Designing a minibinder against an Hpt domain-containing protein from Victivallis

Target sequence: MKEMIVAYIRDNMGLDEEFAGELIDDYRSTITEYIGKAHAAIEASDAAEMRRIGHTIKGFSANIGAEPVRVLGLKLQEAGEAGDVAAGSGLVEEIEGAISAL

Starting binder sequence: DEERLERRLRKLIDYLEDIYEQLRRIIDSGNEEDFDQFEFLAYFADAFIEQFERLAKRLDKFDKEEAKEFKKQLKKLEKALEKAEKEFEKLLD

Backbone model:
């Protein structure tokens, strides 16, 4: 995933790979924060909040070209729309795994 | 080289304009669901402005008049972004 994001930043934003590393670090930190919020929402059985967090993770990921996480964020949003809080835990674990490789 | 610097500066302008349009849509919609996205985009814009200033300084070495033109374009975008951030702060009140 990291190489995909670097290529997206280089090709679409015209930035150096060194600078891309700074953006990736900030992205990783931001998604980690939302993983924590997602865990809290799931623990509280708050499907509406889980939906909002999924929407936010999807948006952040689209802007940096992190397509695998964008898809997972969309799935988390859809699970929240369906009221399926139970599905959220597995999705959040997948998101955590994906960004840990960054 | 000078041509590569010019390409990078143009891409940064295009991306900063796209960020501004996204910020504008969030403000105009007033959708609180997108407010965290606003703060993230504003943060990225600041980082891109710093990189733009570095590249424009390097271009100044080769073509001072063109570097001045790029810096003028950046100032215009900075003012637009600053105005958008001020409008966003009012939505938070």
């Amino acid at each position: 995933m990291k190489e995909m994001i670097v290529a997206y930043i280089r090709d679409n934003m015209g930035l150096d790979e060194e600078f891309a590393g700074e953006l990736i670090d900030d992205y990783r930190s931001t998604i980690t924060e939302y993983i924590g919020k997602a865990h809290a929402a799931i623990e509280a059985s708050d499907a509406a909040e889980m939906r909002r967090i999924g929407h936010t993770i999807k948006g952040f990921s689209a802007n940096i070209g992190a397509e695998p996480v964008r898809v997972l964020g969309l799935k988390l949003q859809e699970a929240g729309e369906a009221g399926d809080v139970a599905a959220g835990s597995g999705l959040v674990e997948e998101i955590e795994g994906a960004i840990s490789a960054l | 080289d000078e041509e590569r610097l010019e390409r990078r500066l143009r891409k940064l302008i295009d991306y900063l304009e796209d960020i501004y349009e996204q910020l504008r849509r969030i403000i105009d919609s007033g959708n609180e669901e997108d407010f965290d996205q606003f703060e993230f985009l504003a943060y990225f814009a600041d980082a891109f402005i710093e990189q733009f200033e570095r590249l424009a300084k390097r271009l100044d070495k080769f073509d001072k008049e063109e570097a001045k033109e790029f810096k003028k374009q950046l100032k215009k975008l900075e003012k637009a972004l600053e105005k958008a951030e001020k409008e966003f702060e009012k939505l938070l009140d």

All structures and binding outcomes described here are computed predictions, and none has been measured.

1. Swapping binder glutamate 33 to aspartate and arginine 54 to lysine is a predicted gain for binding. The starting design has no reliably placed interface, whereas in this mutant Asp33, on the binder's second helix, forms a salt bridge with target Arg51. Lys54, on the same helix, makes no lasting contact, but neither swap is tested alone. The mutant becomes the template, the best design so far, on which the next swaps are made.

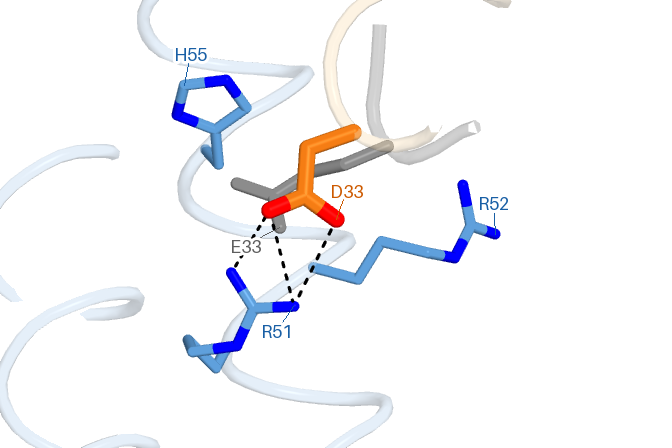
Binder glutamate 33 (old side chain, gray) to aspartate (new side chain, orange), with target Arg51, Arg52 and His55 in blue. These views use one predicted model apiece and draw its polar contacts as dashes; the discussion ignores those that don't recur across predictions.

2. Binding is next modelled for phenylalanine 48 to methionine, and the result is a gain over the template. On the second helix, Phe48 lies against target Met13, Leu15, Phe19 and Leu23. Met48 keeps only Met13, which binder Phe44 now also reaches. A flexible side chain may let its neighbors settle better on this hydrophobic patch. Met48 is carried forward.

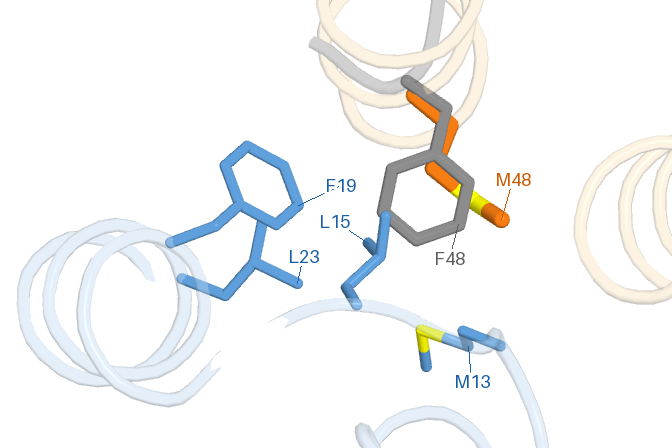
Binder phenylalanine 48 to methionine, with target Met13, Leu15, Phe19 and Leu23.

3. With aspartate 36 to tyrosine, predicted affinity goes down. Asp36, on the second helix, hydrogen-bonds to target Tyr34 and pairs with target Arg52. The new ring rests on target Tyr34 and Thr56 and hydrogen-bonds to Glu49, which apparently does not repay the loss of the original polar contacts. The template keeps Asp36.

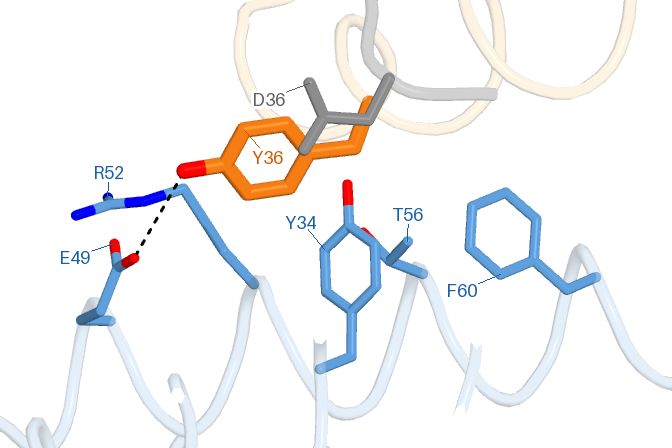
Binder aspartate 36 to tyrosine, with target Tyr34, Glu49, Arg52 and Thr56.

4. For the binder carrying tyrosine 43 to leucine, predicted association is on par with the template. Tyr43, midway along the second helix, touches and hydrogen-bonds to target Asp26, while leucine finds no consistent partner. That bond seems to add little here, perhaps because water can satisfy both groups instead. Tyr43 stays.

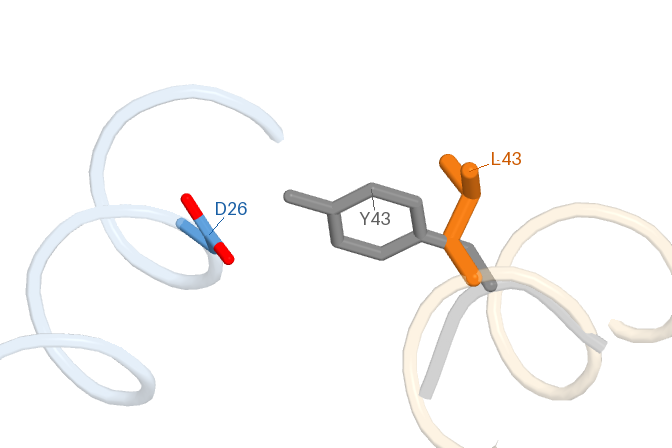
Binder tyrosine 43 to leucine, with target Asp26.

5. Consider leucine 41 to proline, which is expected to worsen binding. Leu41 sits against target Asn63, whereas proline meets target Phe60. Among other shifts, binder Arg8 loses its salt bridge to target Asp16, and binder Asp36 its hydrogen bond to target Tyr34. Proline cannot donate a backbone hydrogen bond and may distort the second helix. The swap is dropped.

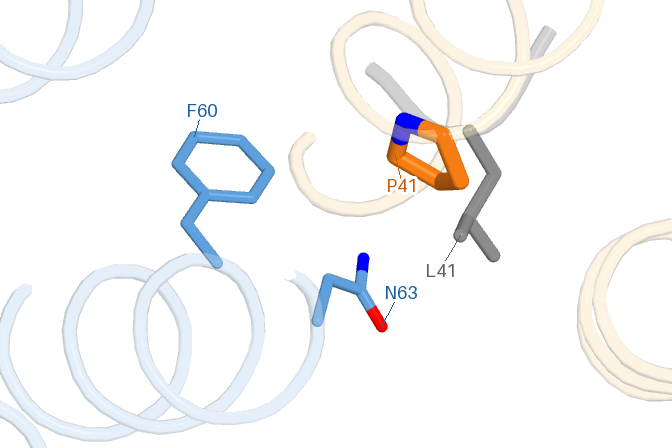
Binder leucine 41 to proline, with target Phe60 and Asn63.

6. Leucine 41 to lysine: essentially no change in predicted binding. Lysine replaces packing against target Asn63 with a hydrogen bond to it. Binder Gln37 shifts from target Gly59 and Phe60 toward His55 and Thr56, and binder Phe40 reaches target Tyr27. These gains and losses may cancel, and Leu41 remains.

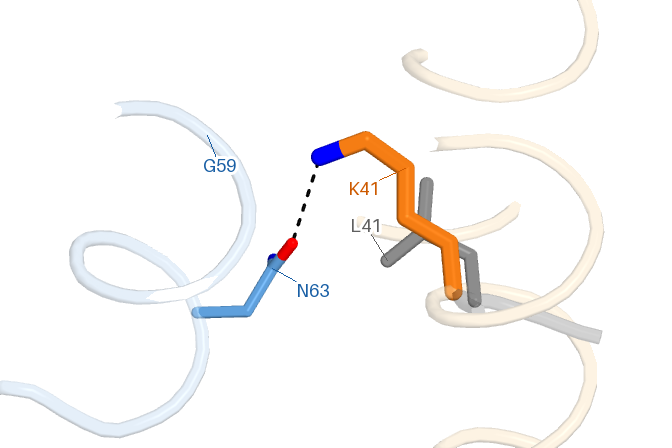
Binder leucine 41 to lysine, with target Gly59 and Asn63.

7. Tyrosine 15 to asparagine is a computed gain for binding. On the first helix, Tyr15 leans on target Met13 and hydrogen-bonds to the backbone of Asn63. Asn15 instead bonds to the backbone of target Asn12 and Met13, where a short amide seems to fit well. Binder Arg8 and Lys11 let go of target Gly14, but binder Leu12, Phe40 and Tyr43 gain packing. Asn15 joins the template.

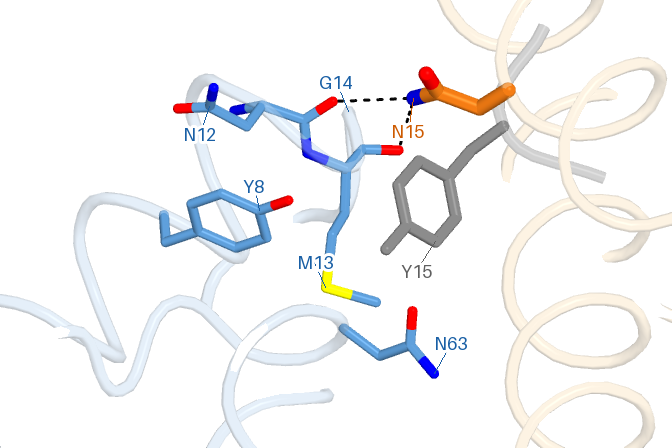
Binder tyrosine 15 to asparagine, with target Asn12, Met13, Gly14 and Asn63.

8. Binding is modelled for leucine 41 to asparagine, and the result is a large loss relative to the template. Leu41 now only grazes target Asn63, while asparagine hydrogen-bonds to it, so the contacts do not explain the loss. One possibility is helix stability: leucine and lysine favor helices, whereas asparagine and proline do not. Leu41 is retained.

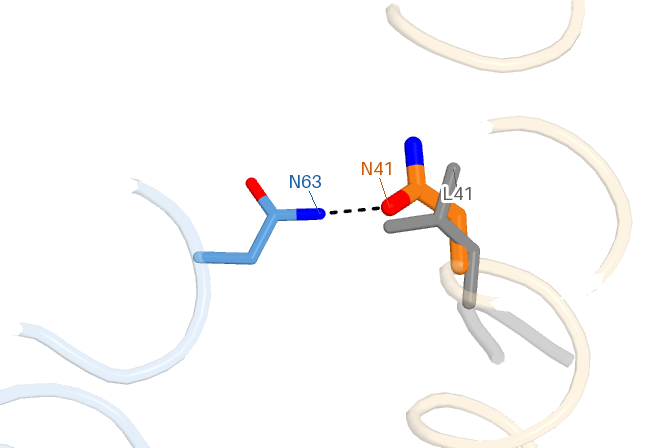
Binder leucine 41 to asparagine, with target Asn63.

9. With leucine 12 to methionine, glutamine 37 to phenylalanine and phenylalanine 44 to tyrosine, predicted affinity falls. Met12, on the first helix, touches target Met13 as well as Gly14. On the second, Phe37 still covers target Gly59 and Phe60, and Tyr44 still meets target Met13, Leu23, Asn63 and Ile64. A hydroxyl may be costly in that largely nonpolar spot, and binder Asn15 and Gln51 lose bonds to the target backbone, but no single swap can be blamed. None is kept.

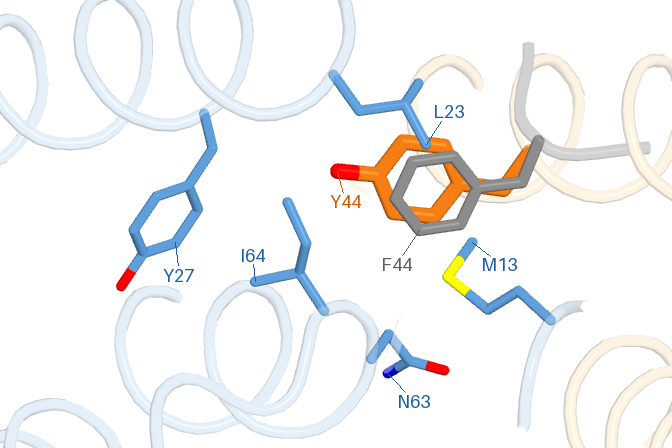
Binder phenylalanine 44 to tyrosine, with target Met13, Leu23, Asn63 and Ile64.

10. For the binder carrying glutamine 37 to asparagine, methionine 48 to tyrosine and glutamate 50 to arginine, predicted association is favored over the template. All lie on the second helix. Asn37 trades packing on target Gly59 and Phe60 for a hydrogen bond to Asn63, and Tyr48 preserves methionine's contacts, by now target Met13 and Leu15. Arg50 stays on target Phe19 and adds a salt bridge to Glu22. The charge reversal plausibly suits this acidic stretch, though its effect is not isolated. All three swaps go forward.

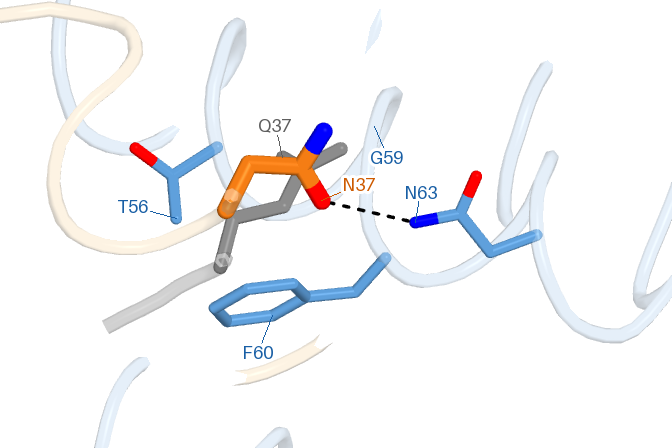
Binder glutamine 37 to asparagine, with target Gly59, Phe60 and Asn63.

11. Consider alanine 47 to isoleucine, which is predicted to improve binding. From the second helix, Ala47 hardly reaches target Leu15, Phe19 and Leu23, while isoleucine presses against Leu15, Phe19 and Glu22. Filling this mostly hydrophobic space probably outweighs the packing that binder Phe40 and Phe44 lose at target Asn63 and Ile64. Ile47 enters the template.

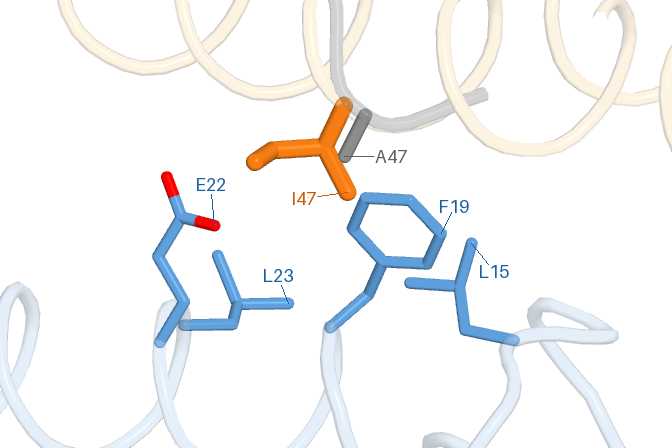
Binder alanine 47 to isoleucine, with target Leu15, Phe19, Glu22 and Leu23.

12. Tyrosine 43 to lysine: a worse binder, by prediction. Tyr43 now hydrogen-bonds to target Glu22 and lies against Leu23 and Asp26. Lysine holds on to none of them, despite the nearby negative charges. The ring may matter more than when leucine replaced it, since it now covers more of the target. The template is unchanged.

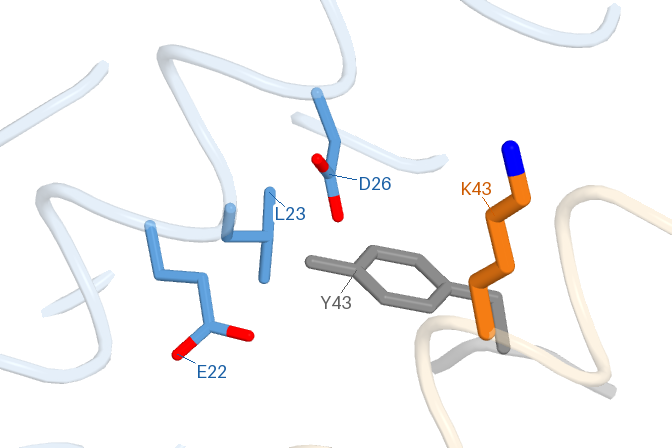
Binder tyrosine 43 to lysine, with target Glu22, Leu23 and Asp26.

13. Glutamate 6 to lysine is predicted to be neutral for binding. Neither side chain at this first-helix position keeps in touch with the target, which probably explains why reversing the charge matters so little. Glu6 stays.

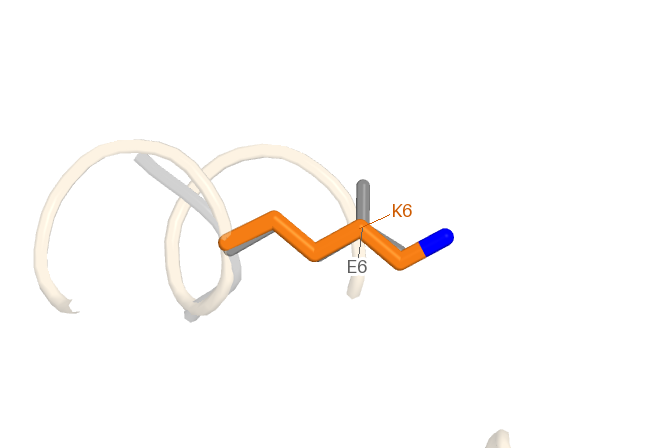
Binder glutamate 6 to lysine, with no target residue close enough to draw.

14. Binding is computed for leucine 12 to glutamate together with isoleucine 47 to valine, and the result is a loss. Binder position 12 only skims the target loop at Gly14 and Leu15, before and after. Val47 keeps target Leu15 and Phe19 and exchanges Glu22 for Leu23. Among other shifts, binder Asn15 and Gln51 lose hydrogen bonds to target Asn12 and Asp16, respectively. Either reduced bulk or a new charge near an acidic loop could be responsible. Neither swap is adopted.

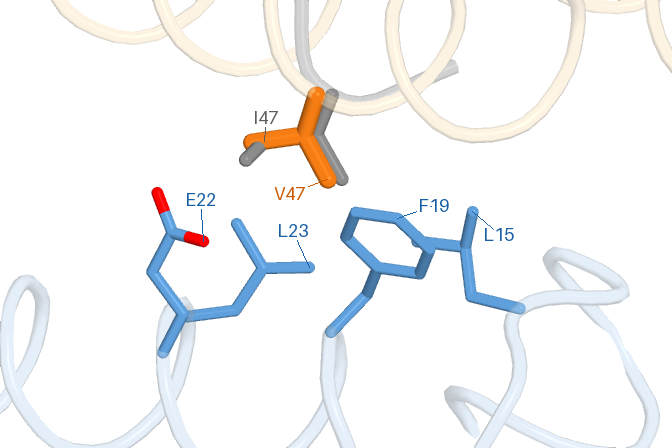
Binder isoleucine 47 to valine, with target Leu15, Phe19, Glu22 and Leu23.

15. With phenylalanine 44 to isoleucine, predicted affinity goes up. Phe44 touches target Met13, Leu23 and Asn63, and Ile44 only Asn63. However, binder Phe40 gains target Leu23 and Asn63, and binder Asn37 gains target Gly59. The smaller side chain may let this part of the second helix seat more closely. Ile44 is carried forward.

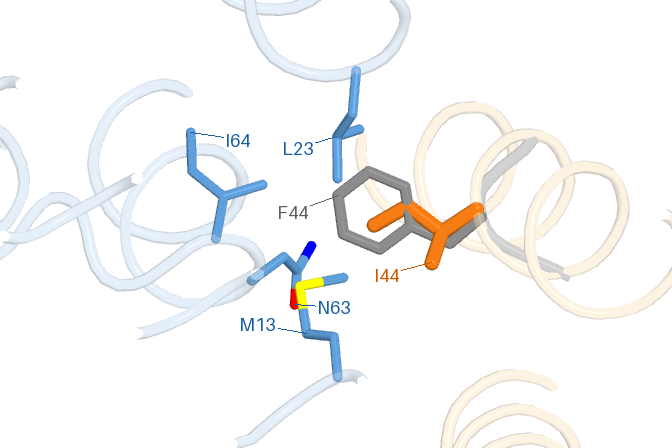
Binder phenylalanine 44 to isoleucine, with target Met13, Leu23, Asn63 and Ile64.

16. For the binder carrying isoleucine 47 to glutamate, predicted association is strongly disfavored relative to the template. Ile47 now nestles among target Leu15, Phe19 and Leu23. Glutamate gives up that packing and brings a negative charge close to target Glu22, so lost hydrophobic contact and repulsion probably compound each other. Ile47 remains.

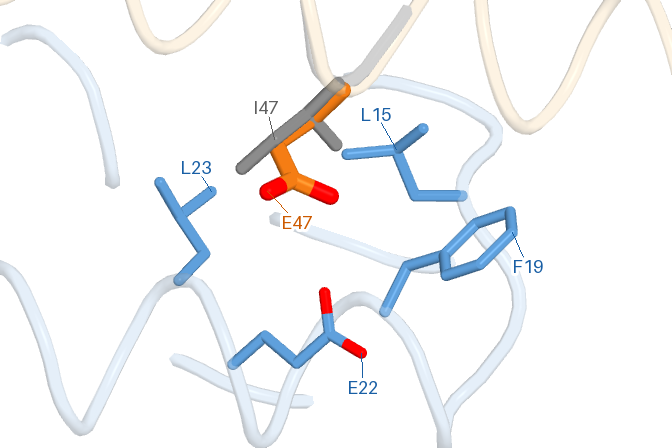
Binder isoleucine 47 to glutamate, with target Leu15, Phe19, Glu22 and Leu23.

17. Consider aspartate 36 to glutamate with tyrosine 43 to lysine, which together are expected to leave binding about the same. Glu36 stays against target Tyr34 and Phe60 but lacks the hydrogen bond to Tyr34. Lys43 leaves target Leu23 and Asp26 and merely brushes Thr30. Since Lys43 alone was unfavorable earlier, Glu36 may compensate, or the newer template may depend less on Tyr43. Neither swap is kept.

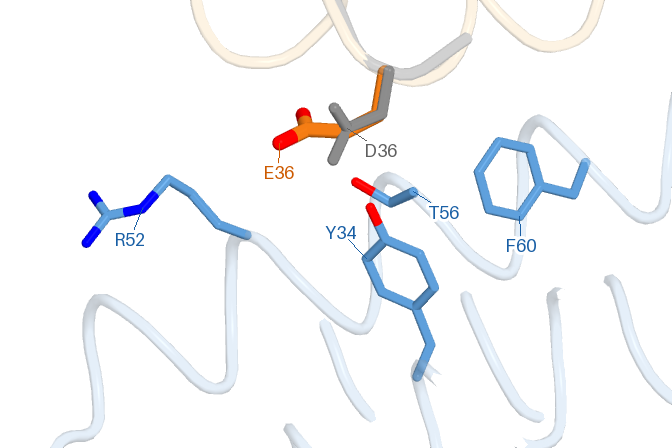
Binder aspartate 36 to glutamate, with target Tyr34, Arg52, Thr56 and Phe60.

The best design overall is mutant 15, which has a confidently modelled interface and is predicted to bind far better than the start. It differs from the start by carrying Asn15, Asp33, Asn37, Ile44, Ile47, Tyr48, Arg50 and Lys54.

Final binder sequence: DEERLERRLRKLIDNLEDIYEQLRRIIDSGNEDDFDNFEFLAYIADIYIRQFEKLAKRLDKFDKEEAKEFKKQLKKLEKALEKAEKEFEKLLD

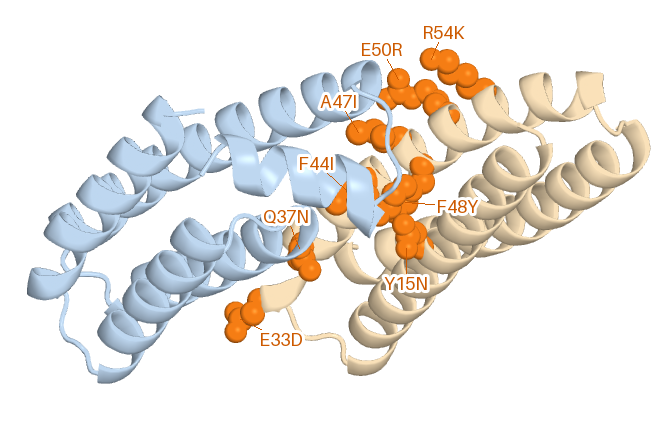
The final complex, with the target pale blue, the binder pale orange and side chains that differ from the start as orange spheres.

The predictions favor a binder whose second helix lays a hydrophobic face on the target. Binder Phe40, never itself swapped, sits among target Leu23, Tyr27, Phe60, Asn63 and Ile64. Binder position 47 does best with a substantial nonpolar side chain, here isoleucine, against target Leu15, Phe19 and Leu23, flanked by binder Tyr43 and Tyr48. More bulk is not always favored: isoleucine at 44 and methionine at 48 each improve on phenylalanine.

Around this core, the favored design uses polar side chains matched to the target. Binder position 15 prefers a short amide that bonds to the backbone of target Asn12 and Met13. At one end, binder Asp33, Asp34, Asp36 and Asn37 meet target Arg51, His55, Tyr34 and Asn63, respectively. At the other, binder Arg8, Arg50, Gln51 and Lys54 engage the target's acidic Asp16, Glu18 and Glu22, though most of these pairings are not tested singly. The predictions argue against glutamate at binder position 47, poor helix formers at 41, tyrosine at 36 and, less consistently, lysine at 43.